# Designing a minibinder against an Arcicella transposase

The target is an IS200/IS605 family transposase from Arcicella.

Target sequence: MKENILQYCIIFCTKYKKTLLTEELHADFLNLTYRYCYENSIALLSLDIRDKHTVILEISTEIAMESPHVIITNLKAYLAGELKKNYPQLKSKTPSLWTRQHFIQTIGVRNDELMEAFVFNQKGLKD

Starting binder sequence: MSEEEEARKIFEEAKKLYREVKKEYPGLNAQQSRARVFQIMYKRQGKPLKSPLFRKIYEFFKKID

A model of the two together, with the target as the first chain:
């Protein structure tokens, strides 16, 4: 039963906002992101590639997972390595596909039903 | 079940899910809807789709959009 989950909105961009994320690579982008999430026990909630240079990602993790910063740092490296194999336009003169920064924000609202259910399910004193 | 028949069944399920996701979540754009469908499919299958089948389904979604 999933009781402790954390959800994040994450944004990262190509270096200099180069318009490298063209439509022909979007299927592979999604497949690679989806497989990475599966291999790392991350639920992929949403993926959106905008303006050929911006990736907006929503994920769900359990509380015991690595920080979202570590997760996204590794995902960006994985995507760059895999995409360059089949898309020569990504082998640019710059040393990296992505900027070093990424935006991370938590997603969620308080859920009183889940909070109350958790307390209800804890063992009480019988004496 | 043969590999070919399983792939056809999965493809038909994905088509149905895409229509359902678009109806249930009209605020998602096409890319987001596709990602949602594949996440649901992964959860149902307990494993990722094989890449050729993934690609066929994705290209179909793109075609009907």
């Amino acid at each position: 039963m999933k009781e402790n989950i954390l959800q994040y909105c994450i944004i990262f961009c190509t270096k200099y906002k180069k318009t490298l994320l063209t439509e022909e690579l979007h299927a592979d982008f999604l497949n690679l992101t989806y497989r990475y999430c599966y291999e790392n026990s991350i639920a992929l909630l949403s993926l959106d590639i905008r303006d050929k240079h911006t990736v907006i990602l929503e994920i769900s993790t359990e509380i015991a997972m690595e920080s979202p910063h570590v997760i996204i740092t590794n995902l960006k490296a994985y995507l760059a390595g895999e995409l360059k194999k089949n898309y020569p336009q990504l082998k640019s003169k710059t040393p990296s596909l992505w900027t070093r920064q990424h935006f991370i924000q938590t997603i969620g609202v308080r859920n009183d039903e889940l909070m109350e259910a958790f307390v209800f399910n804890q063992k009480g004193l019988k004496d | 079940m043969s590999e070919e028949e399983e792939a056809r069944k999965i493809f038909e399920e994905a088509k149905k899910l895409y229509r359902e996701v678009k109806k249930e979540y009209p605020g998602l754009n096409a890319q987001q809807s596709r990602a949602r469908v594949f996440q649901i499919m992964y959860k149902r299958q307990g494993k990722p789709l094989k890449s050729p089948l993934f690609r066929k389904i994705y290209e179909f979604f793109k075609k009907i959009d």

All structures here are computer models, and each effect on binding is predicted from them rather than measured.

## The second helix and the following loop

The first candidate has valine in place of Gln32, a residue in the binder's second helix that brushes the target's strand at Ser46, Leu47 and Asp48. According to the prediction, this variant binds far worse than the starting design, which remains the current lead. It has no reliable bound arrangement. Valine branches close to the backbone and favors helices less than glutamine, which may explain the sensitivity of such a light contact.

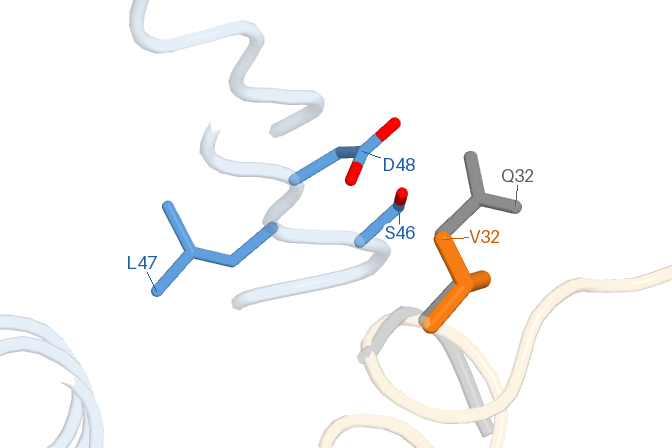
Valine in place of binder Gln32 near target Ser46, Leu47 and Asp48, with the old side chain gray, the new one orange and target residues blue. These views use one predicted model apiece and draw its polar contacts as dashes; the text goes by what most predictions agree on, which may be fewer bonds.

The next candidate combines threonine in place of Ala35 with phenylalanine in place of Lys47. The alanine lightly touches target Leu30 and Leu47, while the lysine, in the loop, grazes target Tyr34 and Tyr38. Grafting both swaps onto the current lead greatly loosens its predicted grip, and the model cannot place the binder with confidence. Threonine may crowd the leucines, or the loop may need its lysine.

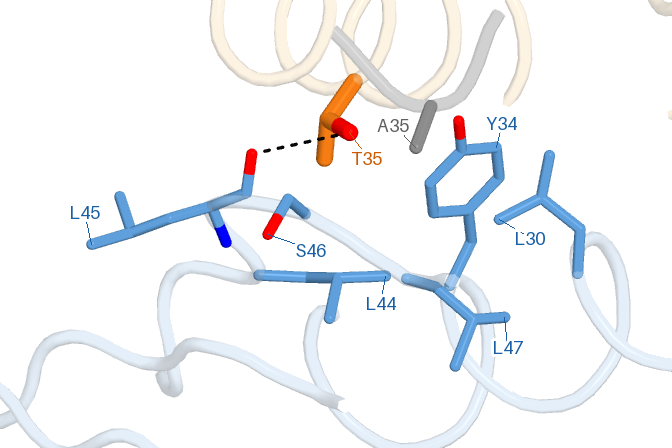
Threonine in place of binder Ala35, with target Leu30, Tyr34 and Leu44 through Leu47.

Further along the loop, a candidate puts arginine in place of Lys50, which only skims target Arg35. Predicted binding under this swap is severely impaired, with no dependable pose. Both side chains are positive, but arginine's broader head may be harder to accommodate beside another arginine. The slight original contact does little to explain so large a loss.

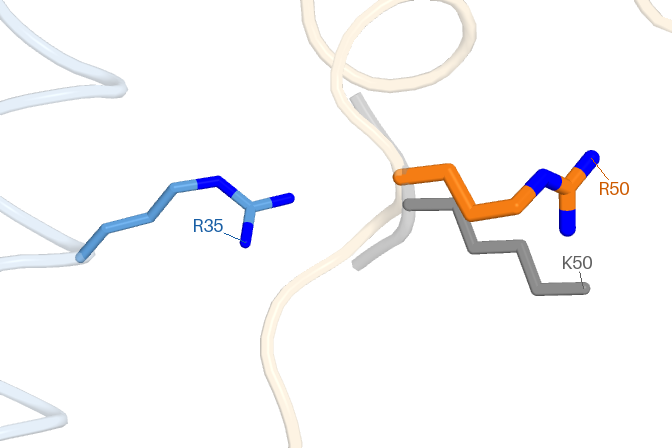
Arginine in place of binder Lys50, beside target Arg35.

## The face against the target's helix

One candidate pairs phenylalanine in place of Tyr42 with glutamine in place of Phe54. Binder Tyr42 rests against target Tyr34 and Tyr38, and Phe54, in the third helix, lies against target Leu30, Asn31 and Tyr34. In this model, the pair appears to leave the binder much worse at binding, and its position becomes uncertain. Trading a central ring for a polar amide is a plausible cause, though the missing tyrosine hydroxyl could also matter.

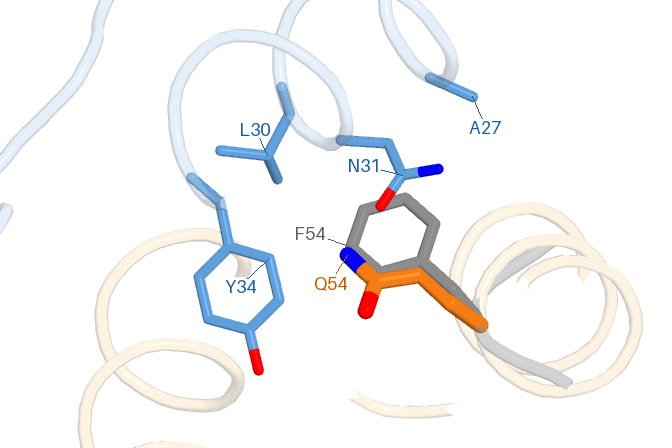
Glutamine in place of binder Phe54, overlaid on the earlier pose with target Ala27, Leu30, Asn31 and Tyr34.

Alanine in place of Phe54 changes only the residue covering target Leu30, Asn31 and Tyr34. The prediction has this variant binding far worse than the current lead. Again no convincing complex emerges. A methyl group cannot cover the same surface as a ring, so Phe54 probably supplies essential nonpolar packing.

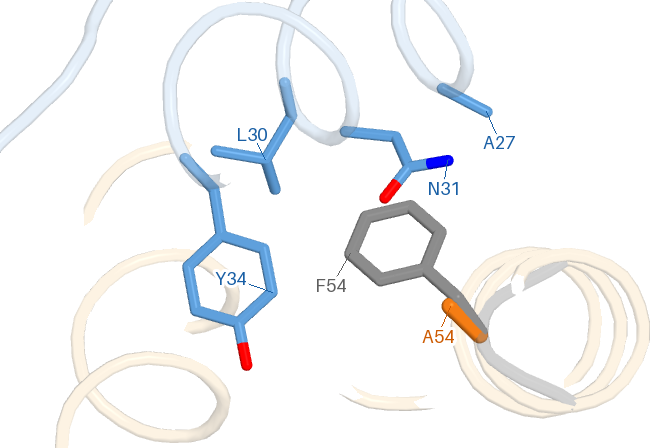
Alanine in place of binder Phe54, overlaid on the earlier pose with target Ala27, Leu30, Asn31 and Tyr34.

Another candidate carries glutamate in place of both Ala35, near target Leu30 and Leu47, and Pro48, which nestles against target Tyr34, Arg35 and Tyr38. Adding these swaps to the current lead sharply weakens its modelled hold and leaves it without a trustworthy pose. One puts a charge beside leucines, and the other removes a ring that stiffens the loop and suits tyrosine faces. Either could be responsible.

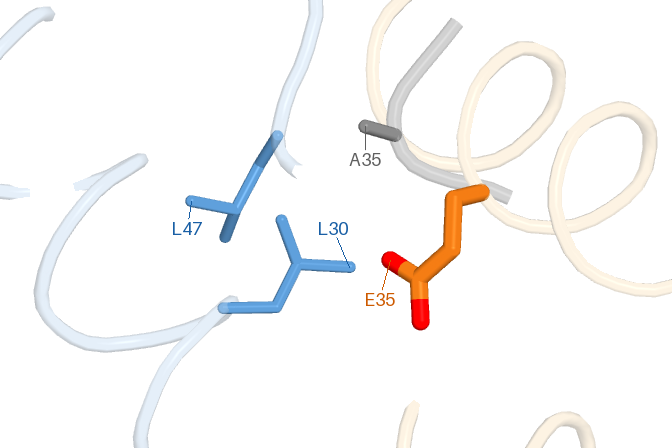
Glutamate in place of binder Ala35, overlaid on the earlier pose with target Leu30 and Leu47.

## The strand edge, the loop and the third helix

The next candidate has lysine in place of Arg36 and alanine in place of Lys50. Binder Arg36 hydrogen-bonds to the backbone of target Leu45, and Lys50 sits at the fringe of target Arg35. Computed binding under this pair is improved, so both swaps carry forward in the current lead.

Lys36 only grazes Leu45, and Ala50 makes no lasting target contact. Binder Ala35 now packs against target Leu30, Gln39 shifts from target Leu44 to Leu45, and Ser51 loses its hydrogen bond to target Arg35. Removing a positive charge near Arg35 may relieve repulsion, which would also fit the poor result with arginine at position 50. Neither swap is tested alone, however, so the credit cannot be assigned.

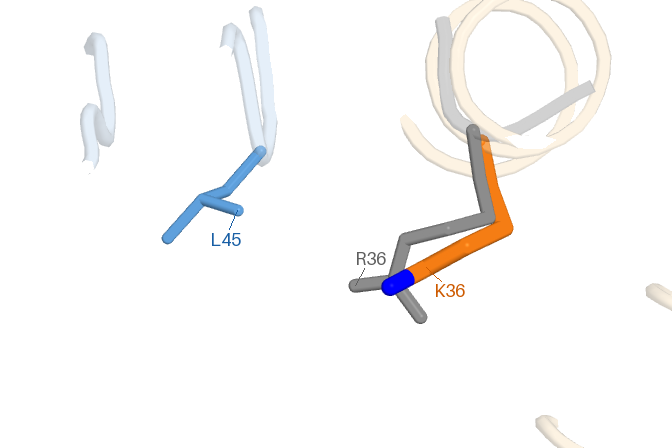
Lysine in place of binder Arg36, beside target Leu45.

Asparagine in place of Tyr58 alters a third-helix residue that spreads across target His26, Ala27 and Leu30. The model suggests that this leaves the binder far poorer at binding, with no well-defined placement. Asparagine is short, polar and a weak helix former, and it probably cannot replace the ring's broad coverage.

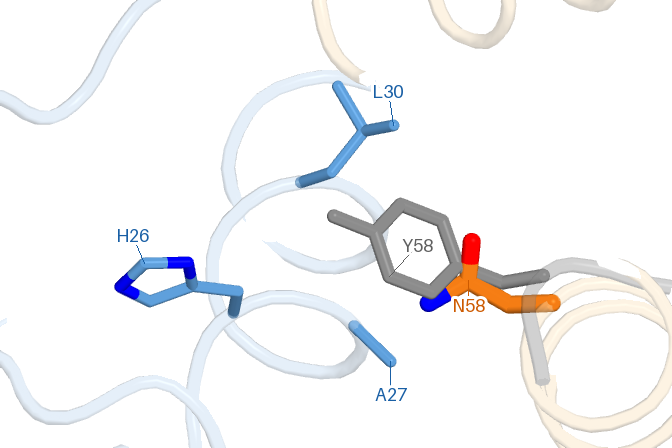
Asparagine in place of binder Tyr58, overlaid on the earlier pose with target His26, Ala27 and Leu30.

Back in the loop, a candidate has asparagine in place of Leu49, whose backbone hydrogen-bonds to target Arg35. According to the prediction, it binds much less well than the current lead, and no credible pose is found. Asparagine offers the same backbone groups, so the effect is probably indirect. The leucine side chain may hold the loop in the shape that bond requires.

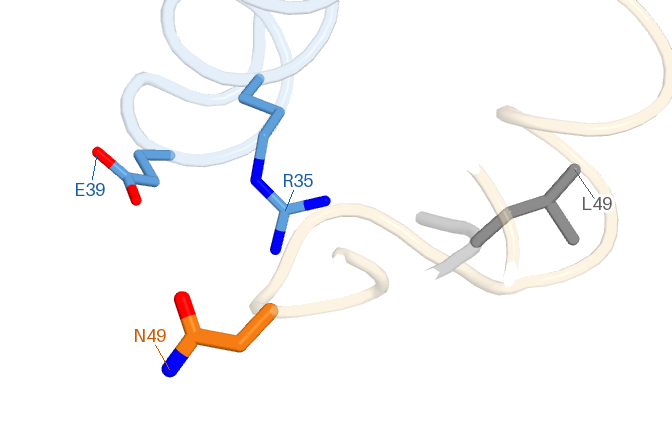
Asparagine in place of binder Leu49, overlaid on the earlier pose with target Arg35 and Glu39.

Methionine in place of Lys47 revisits the loop residue that brushes target Tyr34 and Tyr38. Grafting it onto the current lead greatly loosens the predicted grip, and the binder's position is again unresolved. Methionine has a similar length but no charge. Like the phenylalanine tried earlier, it lacks an amino group that may interact with tyrosine rings or support the loop, though such faint contacts cannot establish this.

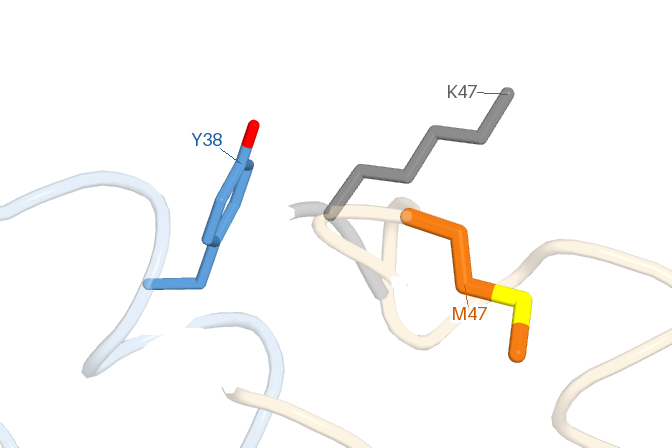
Methionine in place of binder Lys47, overlaid on the earlier pose with target Tyr38.

The following candidate combines arginine in place of Gln31 with glutamine in place of Arg55. Binder Gln31 lies against target Asp48 and Ile49, hydrogen-bonding to the aspartate and to the isoleucine's backbone, while Arg55 forms a salt bridge with target Asp28. Modelled binding under these swaps is heavily impaired, and no pose can be trusted. Arginine may be too long to reproduce the glutamine's bonds, and neutral Gln55 cannot make a salt bridge. Their separate costs are unknown.

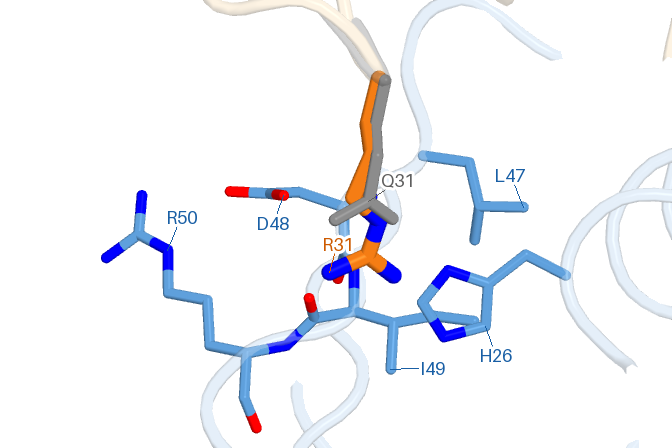
Arginine in place of binder Gln31, overlaid on the earlier pose with target His26 and Leu47 through Arg50.

## Around the target's Ala27 and Asn31

A candidate with tyrosine in place of Glu59 changes a third-helix residue that is just within reach of target Ala27. In this model, the swap appears to leave the binder worse at binding than the current lead. Tyr59 packs against Ala27 and hydrogen-bonds to the backbone of target Glu24, while binder Lys62 gains a salt bridge to target Glu23. These additions do not explain the decline. Glutamate may instead help stabilize the binder's own helix.

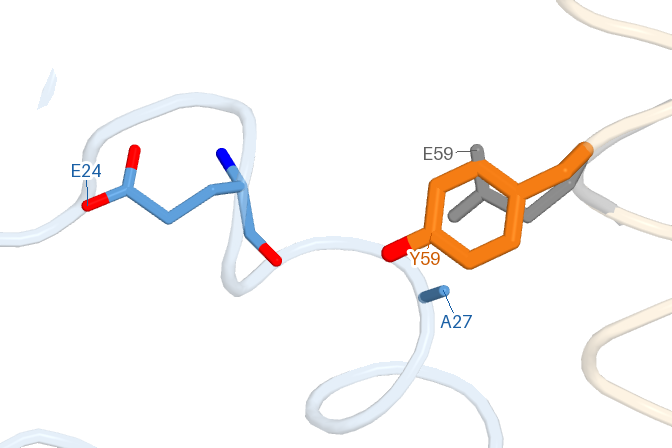
Tyrosine in place of binder Glu59, with target Glu24 and Ala27.

Histidine in place of Phe54 puts a different ring where the current lead presses against target Leu30 and Asn31. This variant is predicted to bind far worse. His54 keeps both contacts and hydrogen-bonds to the backbone of target Ala27. Binder Ser51 also bonds to target Arg35, and Lys62 to the backbone of target Glu23, but Gln39 loses its packing on target Leu45 and Tyr42 on target Tyr38. The new bonds probably cannot repay the cost of burying a smaller, more polar ring.

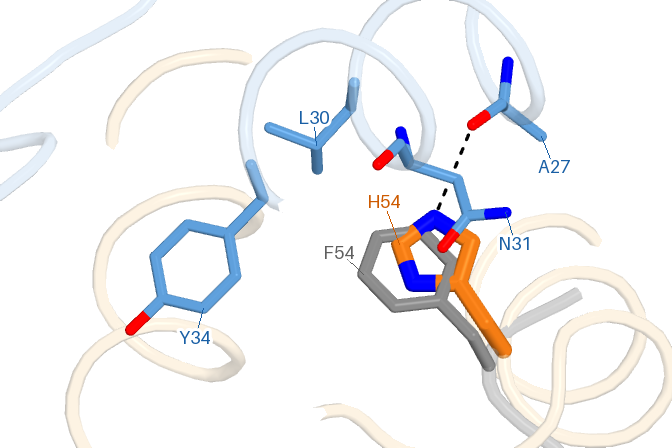
Histidine in place of binder Phe54, with target Ala27, Leu30, Asn31 and Tyr34.

At the start of the third helix, a candidate has threonine in place of Ser51, which hydrogen-bonds to target Asn31. Adding this swap improves the predicted grip, and the candidate becomes the current lead, with Lys36, Ala50 and Thr51 carried forward. Threonine keeps the bond to Asn31, and no new contact accounts for the gain. Its extra methyl group may steady the hydroxyl in a useful orientation.

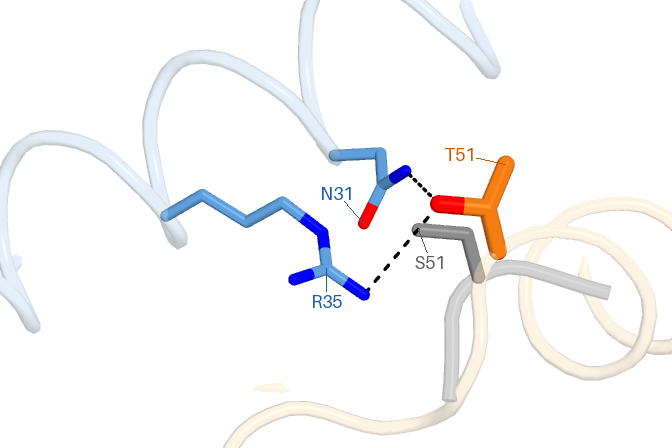
Threonine in place of binder Ser51, with target Asn31 and Arg35.

The next candidate pairs tyrosine in place of Phe54, which covers target Leu30 and Asn31, with glutamine in place of Glu59, at the edge of target Ala27. Computed binding under the pair is strongly impaired. Tyr54 hydrogen-bonds to the Ala27 backbone and packs against Ala27 and Asn31, but no longer against Leu30. Gln59 still only grazes Ala27. Target His26 gains a hydrogen bond from binder Gln31 and loses its packing with Tyr58. The added hydroxyl may draw the ring off Leu30, although Gln59 could share the blame.

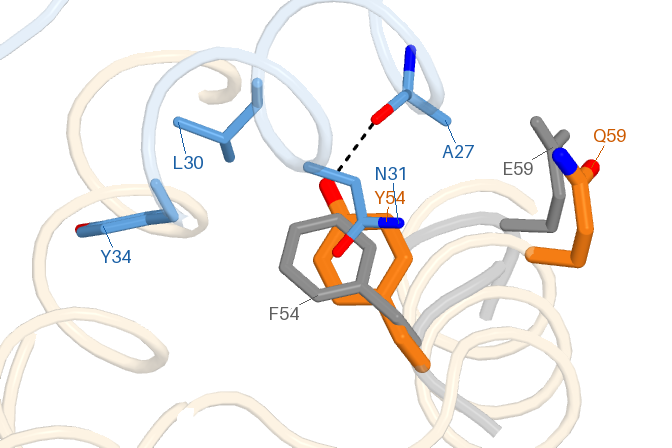
Tyrosine in place of binder Phe54 and glutamine in place of Glu59, with target Ala27, Leu30, Asn31 and Tyr34.

## The nonpolar center and its rim

Isoleucine in place of Phe38 changes a second-helix residue that rests on target Leu30. The model suggests that this leaves the binder much worse at binding. Ile38 packs against target Tyr34 instead, binder Ala35 also loses its packing on Leu30, and Phe54 picks up target Ala27. A shorter, branched side chain seems to leave Leu30 poorly enclosed, so being hydrophobic is probably not enough here.

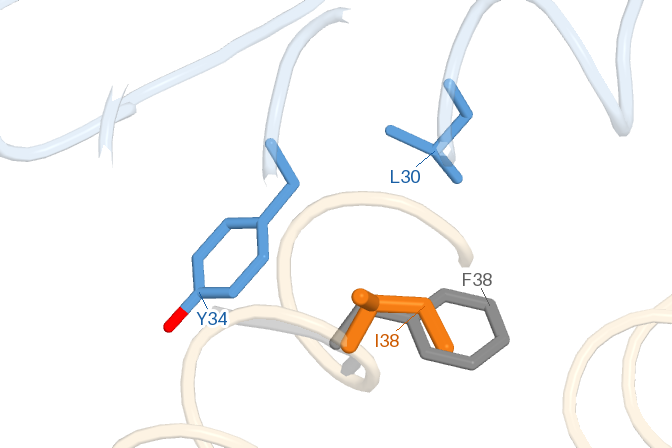
Isoleucine in place of binder Phe38, with target Leu30 and Tyr34.

Phenylalanine in place of Glu59 returns to the light contact with target Ala27. According to the prediction, this variant binds worse than the current lead. Phe59 packs against Ala27, and binder Lys62 forms a salt bridge with target Glu23, much as with tyrosine. Because both rings fare worse, the cost probably comes from their bulk or the lost negative charge, rather than from tyrosine's hydroxyl.

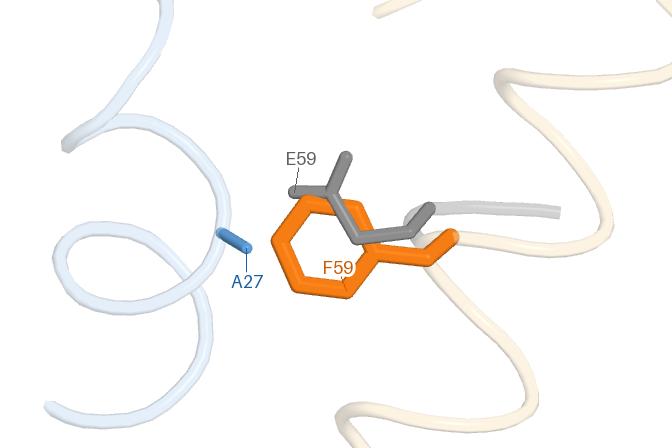
Phenylalanine in place of binder Glu59, beside target Ala27.

Another candidate combines serine in place of Asn29, a loop residue hydrogen-bonded to target Asp48, with phenylalanine in place of Tyr42, which lies against target Tyr38. Grafting both onto the current lead greatly loosens its modelled grip. Ser29 makes no consistent target contact, and Phe42 packs against target Tyr34 instead. Binder Lys47 now packs against Tyr38, and Phe54 against target Ala27. Serine may be too short to reach Asp48, and the hydroxyl may help position Tyr42, but the effects cannot be separated.

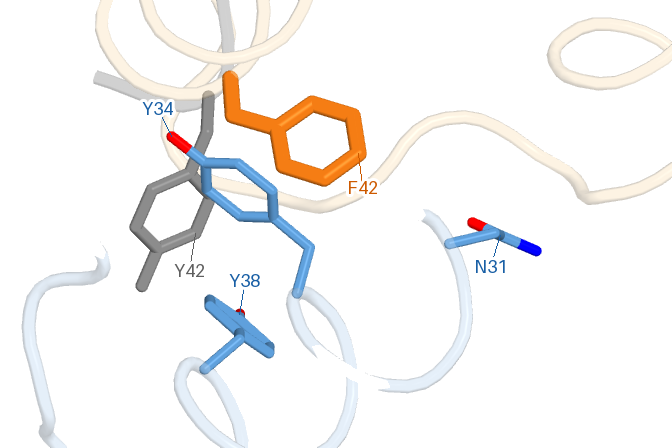
Phenylalanine in place of binder Tyr42, with target Asn31, Tyr34 and Tyr38.

## What the target wants from a binder

The best design overall has lysine in place of Arg36, alanine in place of Lys50 and threonine in place of Ser51. It is predicted to bind far better than the starting design, with a confidently modelled interface.

Final binder sequence: MSEEEEARKIFEEAKKLYREVKKEYPGLNAQQSRAKVFQIMYKRQGKPLATPLFRKIYEFFKKID

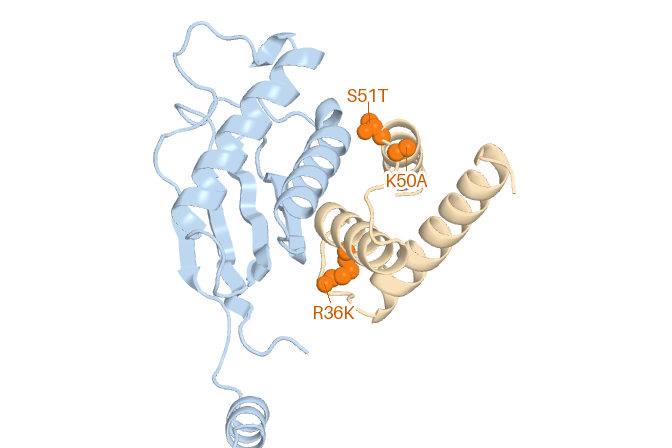
The whole final complex, with the target pale blue, the binder pale orange and the side chains that differ from the start as orange spheres.

The predictions favor a close nonpolar fit around target Leu30, supplied by binder Ala35, Phe38, Phe54 and Tyr58. The three rings have the clearest support, since replacing any one alone is very costly. Position 54 appears to need phenylalanine specifically, even when a polar ring offers an extra hydrogen bond.

Around this center, the favored design uses binder Asn29 and Gln31 to hydrogen-bond with the target's strand at Asp48, with Gln31 also reaching Ile49. Along the target's helix, binder Arg55 pairs with Asp28, Thr51 bonds to Asn31, and Tyr42 and Pro48 cover Tyr38. Apart from Thr51, these residues and Ala35 are tested only in paired swaps, so their individual importance is less certain.

The predictions also favor keeping binder Gln32, Lys47, Leu49 and Glu59, despite their modest direct contacts, and using Lys36 together with Ala50. They argue against arginine at position 50 beside target Arg35, aromatic rings at position 59, and any trade of packing on target Leu30 for additional polar contacts.